The target is a DUF952 domain-containing protein from Frankiaceae.

Target sequence: MICHLVGRSEWAAGADGYRPASLASEGFIHFSAPEQAVATANRYYAGRADLLLVVVNPERLSAELRWEPPAPVTPAGQAPAGGTPAPGELFPHLYGTIDTAAVTIVVPFPPDPDGVFRVLPSLW

Starting binder, the first baseline: GPGLTPEEKRAFRREVMRQMPEDYEAYLEIMGLPDTPENFRKFKRAYVEAHAPYEREWDRLRRAQ

Predicted starting complex, target first:
Amino acid sequence: MICHLVGRSEWAAGADGYRPASLASEGFIHFSAPEQAVATANRYYAGRADLLLVVVNPERLSAELRWEPPAPVTPAGQAPAGGTPAPGELFPHLYGTIDTAAVTIVVPFPPDPDGVFRVLPSLW
Amino acid sequence: GPGLTPEEKRAFRREVMRQMPEDYEAYLEIMGLPDTPENFRKFKRAYVEAHAPYEREWDRLRRAQ
């Protein structure tokens, strides 16, 4: 399974075909493996209270899925707030739209009260 | 260092199951789906599978210490 992070309003606005800005600007939709999702949320979405986790079965995707290095730092040269990915770490990039039949679940993905994303806050 | 103990793995899984009812209700609302036994079974399977990598990630990090 792979995961996509998106705001509630952006996901809802895509009722007639979800197209995040990265599809136009980079040519692909950013995904994470399940074990990468918490780090990705802290890296790019620190403090966002409106995120959804969209869980996708990659076997049901029609577009090309590539496991590639993370996208370059933005033109401003600034690193993401939550640090950087590990050297050599690969991420799933989808070169097209998400088939509706590939979406398995969609759930809220809020941070803890301190603004940090954790899977199970009571374990730490 | 040692990875997660069996008790810690059981505690992780109990917490996942404790959170699931609220996430299932949100899922139905977000997707506009009815609450049916089939939808619950599909959701539960996918929900447990989505959390299994987090348990393995924690186990791996503990072992690396």

None of these binders has been made or tested; all structures and binding outcomes are computed.

Does the binder's Q19Y variant bind the target more tightly than the baseline does?

Prediction: No, far less tightly. In helix 1, Q19 only grazes target V119 and L120. With tyrosine, the binder cannot be placed reliably. The ring may be too bulky here, though such light contacts explain little.

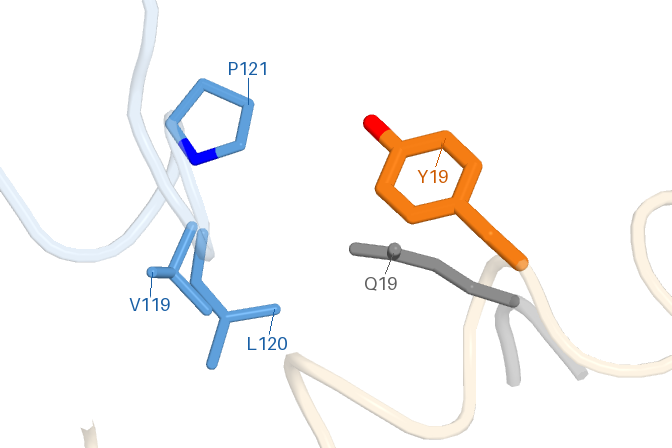
Q19Y is overlaid near target V119 and L120, with the old side chain gray, the new one orange and target residues blue. Each close-up shows one of several predicted models, with close polar atoms joined by dashes; the discussion ignores those that don't recur across predictions.

Does Y27N+Y54F enhance binding to the target?

Prediction: Yes, it enhances binding. In helix 1, Y27 rests against target I105 and V106; asparagine keeps the I105 contact and hydrogen-bonds to the V106 backbone. In helix 2, Y54 hydrogen-bonds to the backbone of target P34 and touches E35, V38 and V119. Phenylalanine, lacking the hydroxyl, settles among nonpolar target residues P34, A37, L53 and F109. Binder M31 also gains contact with target I105. Either edit could be responsible, and both enter the baseline.

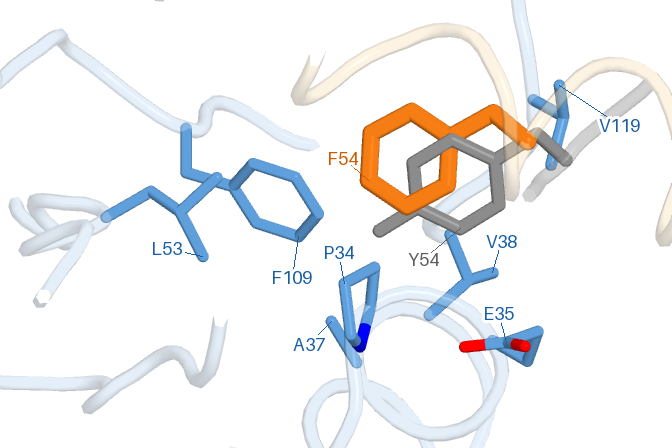
Y54F is shown with target P34, A37, L53 and F109.

Does N27W strengthen the binder's hold on the target?

Prediction: No, binding gets much weaker. Tryptophan lies against target I105 and V106 without asparagine's backbone hydrogen bond. Binder M31 also loses target I105, and binder F54 loses target P34, so the cost may reflect disturbance beyond the edited site.

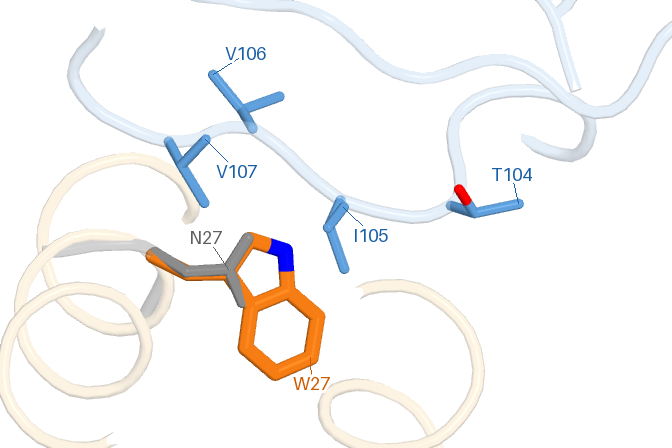
N27W is shown beside target T104 through V107.

Does the E15T+W58M variant bind more tightly than the baseline?

Prediction: No, about as tightly. In helix 1, threonine keeps E15's contact with target L120 but drops its hydrogen bond to S122. In helix 2, methionine trades W58's contacts with target L123 and W124 for V119. The edits may each be neutral or may cancel out, and neither is kept.

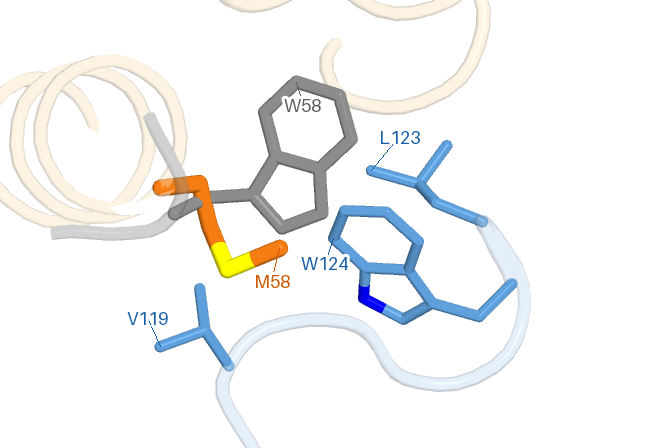
W58M is shown with target V119, L123 and W124.

Does D23A enhance binding?

Prediction: No, binding is essentially unaltered. D23 in helix 1 leans on target V107, which alanine hardly reaches, and binder Y47 loses its contact with that valine. The carboxylate seems dispensable, but the baseline retains it.

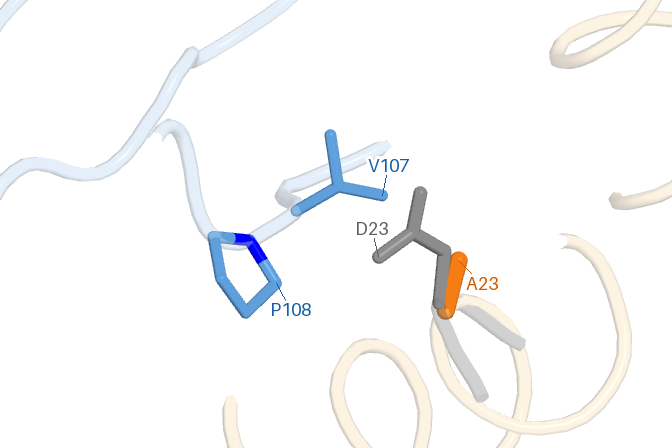
D23A is shown beside target V107 and P108.

Does D23P+W58L strengthen the binder's hold?

Prediction: No, binding gets much weaker. In the baseline, D23 meets target V107, and W58 meets target L123 and W124; the candidate has no dependable bound structure. Proline lacks a backbone NH and may disrupt helix 1, although this pair alone cannot assign the blame.

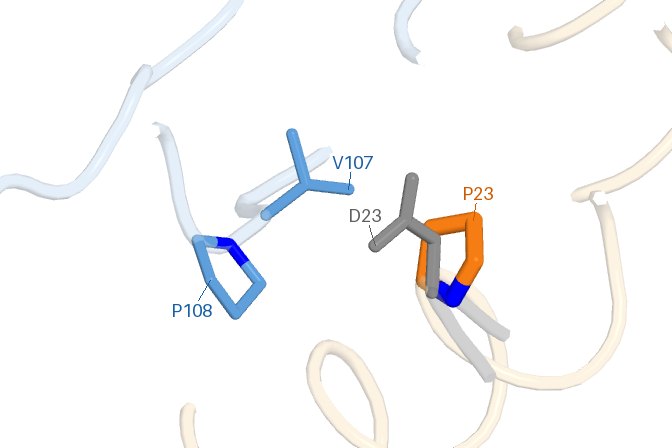
D23P is shown with target V107 and P108.

Does the F12W variant bind more tightly than the baseline?

Prediction: No, far less tightly. F12 in helix 1 nestles against the nonpolar target residues V119, L120 and L123. Tryptophan finds no lasting contact, and the binder docks differently, suggesting that the larger ring does not fit this patch.

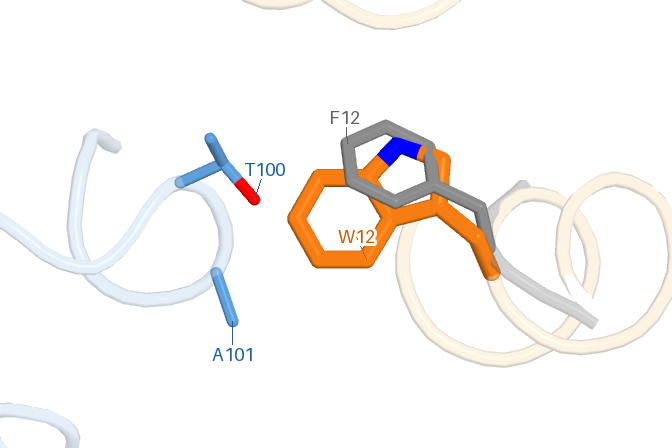
F12W is shown in an overlay with target T100 and A101.

Does W58L alone enhance binding?

Prediction: Yes, it enhances binding. W58 touches target L123 and W124. Leucine keeps only W124, which binder L4, in a loop, now reaches too. A smaller nonpolar side chain may let the binder close around that target ring. W58L joins the baseline, and its result points to proline as the likely problem in D23P+W58L.

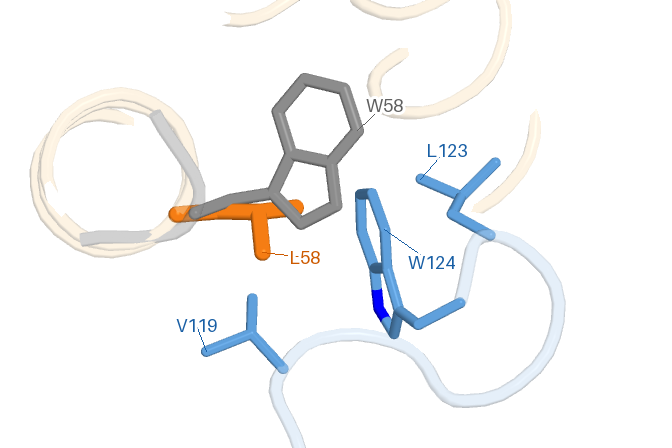
W58L is shown with target V119, L123 and W124.

Does F12M+F54W strengthen the binder's hold?

Prediction: No, binding gets much weaker. F12 contacts target V119, L120, L123 and W124, whereas methionine has no consistent partner. The binder docks differently, and position 54 leaves target P34, A37 and L53 for T100 and A101. Two hydrophobic anchors change together, so their effects cannot be separated.

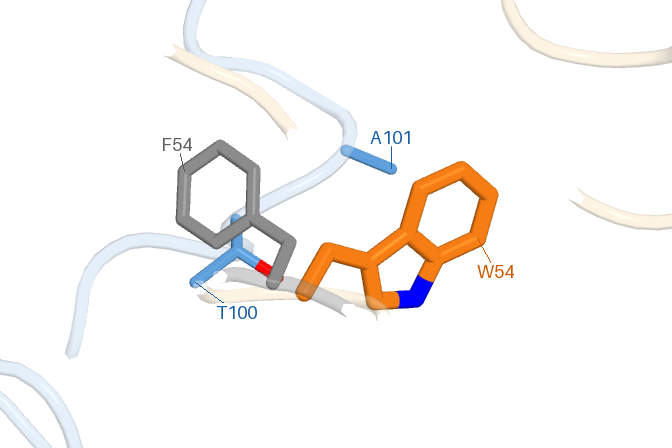
F54W is shown in an overlay with target T100 and A101.

With L58 now in the binder, does the N27W variant bind more tightly than the baseline?

Prediction: No, about as tightly. Tryptophan again replaces the backbone hydrogen bond with packing against target I105 and V106. Binder L4 loses target W124, and binder M31 loses target I105. The contacts do not clearly explain why the earlier penalty disappears, but the hydrogen bond is apparently not always essential. N27 stays.

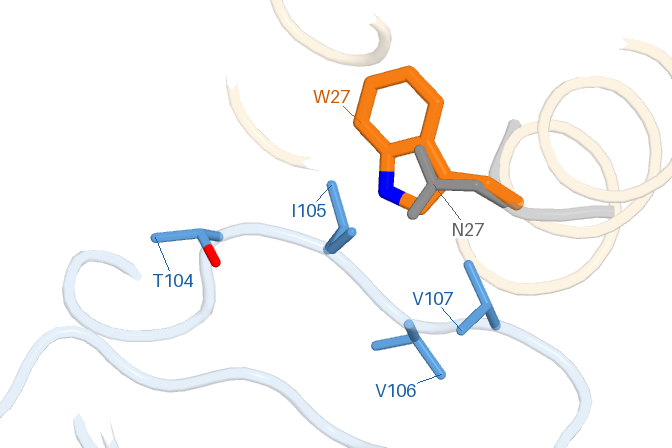
N27W is shown against target I105, V106 and their neighbors.

Does F54I enhance binding?

Prediction: No, it greatly reduces binding. F54 sits against target P34, A37 and L53; with isoleucine, the binder shifts and this position meets target T100 and V103. Binder L4 and Y47 also lose contacts. Both side chains are hydrophobic, so the flat ring's shape probably matters.

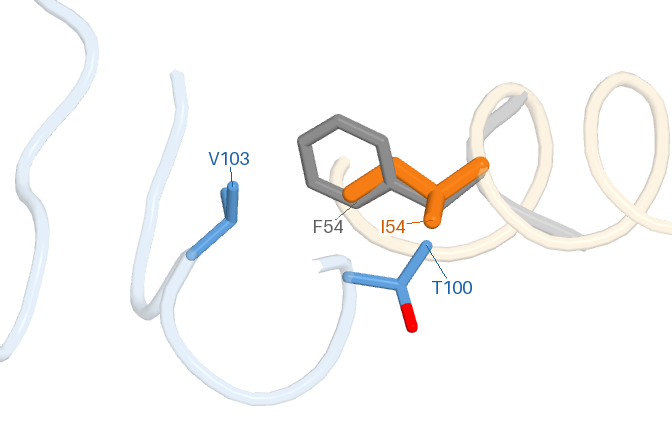
F54I is shown in an overlay with target T100 and V103.

Does Y47W strengthen the binder's hold?

Prediction: No, binding gets much weaker. Y47 in helix 2 spans I105 and V107 on a target strand. Tryptophan touches target T104 instead, the binder moves, and its F54 loses target A37. The wider ring may not fit between helix and strand.

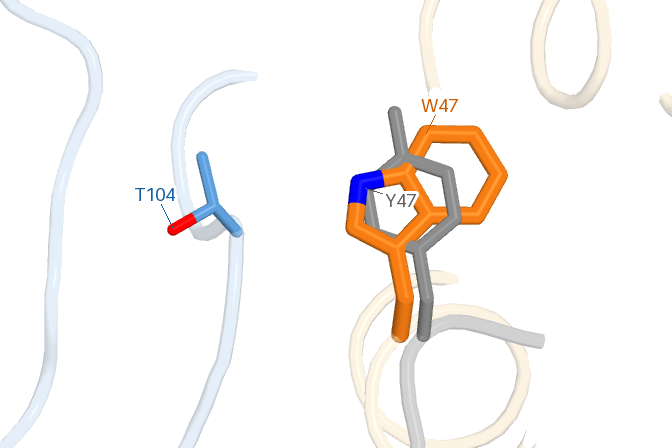
Y47W is shown in an overlay with target T104.

Does the A50W variant bind more tightly than the baseline?

Prediction: No, less tightly. A50 in helix 2 touches only target M1, and tryptophan adds I2, C3, P34, L53 and V55. However, binder Y47 loses target V107, and binder F54 loses target L53. The bulky ring seems to gain its contacts at its neighbors' expense.

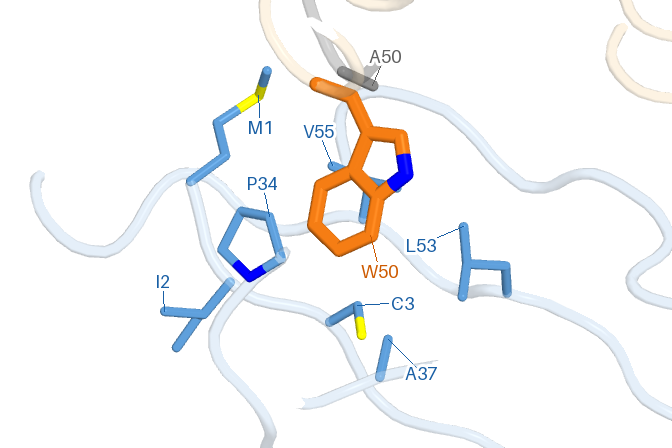
A50W is shown among target M1, C3, P34, L53 and V55.

Does F43M enhance binding?

Prediction: No, it greatly reduces binding. F43 in helix 2 covers target I105 and V107, while the methionine candidate yields no trustworthy complex. A flexible chain may be a poor substitute for a rigid ring over these branched side chains.

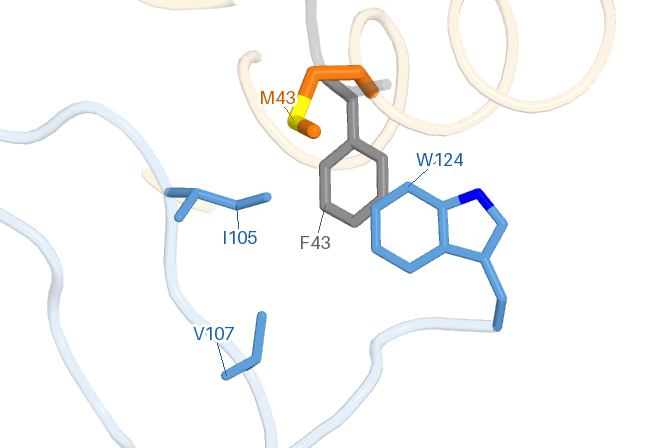
F43M is shown with target I105, V107 and W124.

Does F43Y strengthen the binder's hold?

Prediction: No, binding gets much weaker. Tyrosine merely adds a hydroxyl to the ring that covers target I105 and V107, yet the binder's placement becomes uncertain. This nonpolar site may offer the hydroxyl neither room nor a hydrogen-bond partner.

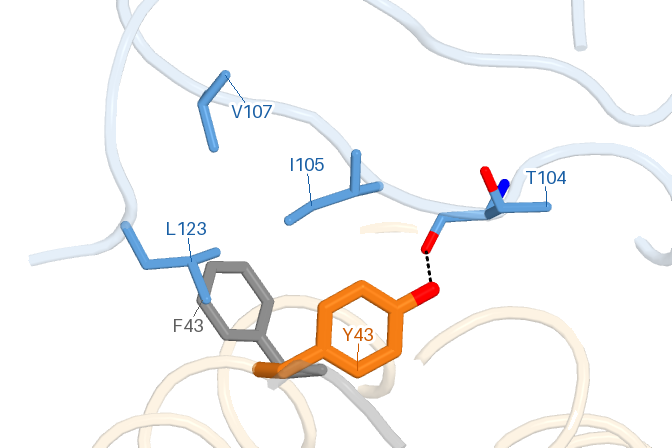
F43Y is shown with target I105, V107 and L123.

Does the N27A variant bind more tightly than the baseline?

Prediction: No, far less tightly. N27 touches target I105 and hydrogen-bonds to the V106 backbone; with alanine, no reliable arrangement emerges. Alanine offers neither that bond nor tryptophan's broad surface, and the position may need one or the other.

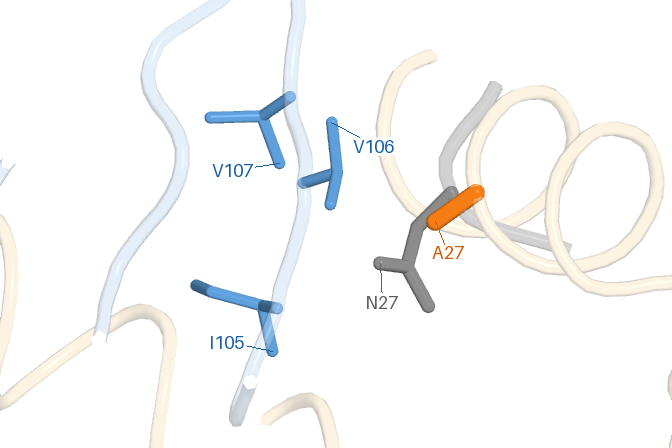
N27A is overlaid beside target I105, V106 and V107.

Does A50L enhance binding?

Prediction: Yes, it enhances binding. Leucine keeps alanine's contact with target M1 and extends to the target's strand residues L53 and V55, although binder F54 loses target A37. It plausibly fills a hydrophobic space that alanine leaves open and tryptophan crowds. A50L joins the baseline.

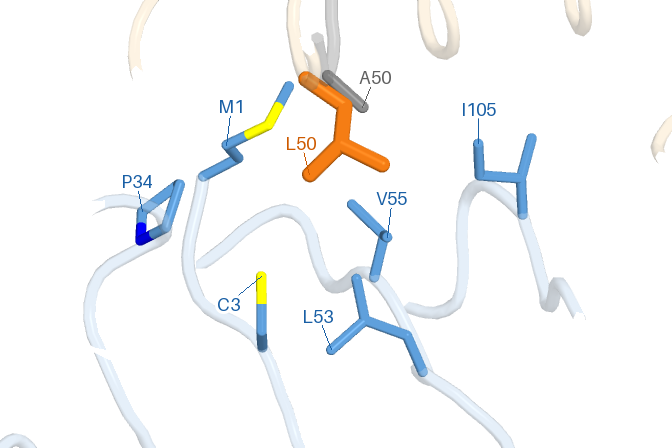
A50L is shown among target M1, L53 and V55.

The best design overall carries Y27N+A50L+Y54F+W58L. It is predicted to bind far better than the starting binder, and its interface is modelled with confidence.

Final sequence: GPGLTPEEKRAFRREVMRQMPEDYEANLEIMGLPDTPENFRKFKRAYVELHAPFERELDRLRRAQ

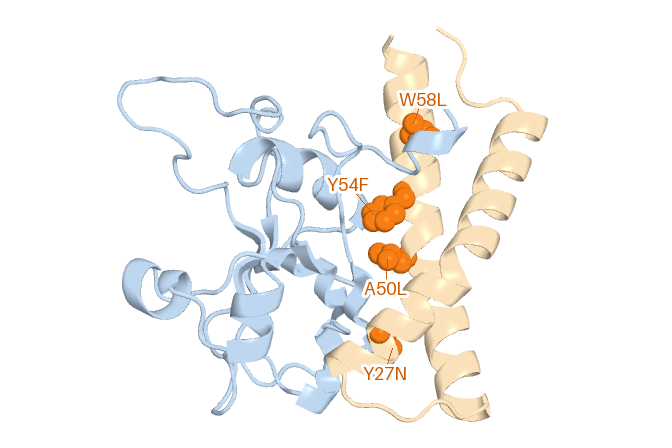
The final complex shows the target in pale blue, the binder in pale orange and side chains that differ from the start as orange spheres.

Against this target, the predictions favor two helices presenting a mostly hydrophobic face of carefully sized side chains. Binder F43 and Y47 cover target I105 and V107, while I30 and M31 lie along the same strand. Binder N27 supplies an amide that bonds to the backbone of target V106. Phenylalanine is favored at binder position 12, against target V119, L120 and L123, and at position 54, beside target P34. Leucine suits position 50, against target M1, L53 and V55, and position 58, beside target W124. Binder positions 15 and 23 appear more forgiving.

The predictions disfavor tryptophan at binder positions 12, 47 and 50, and at 27 it is neutral at best. They also argue against tyrosine at 19, methionine or tyrosine at 43, isoleucine at 54, alanine at 27 and, probably, proline at 23. Here a close fit is expected to count for more than added bulk.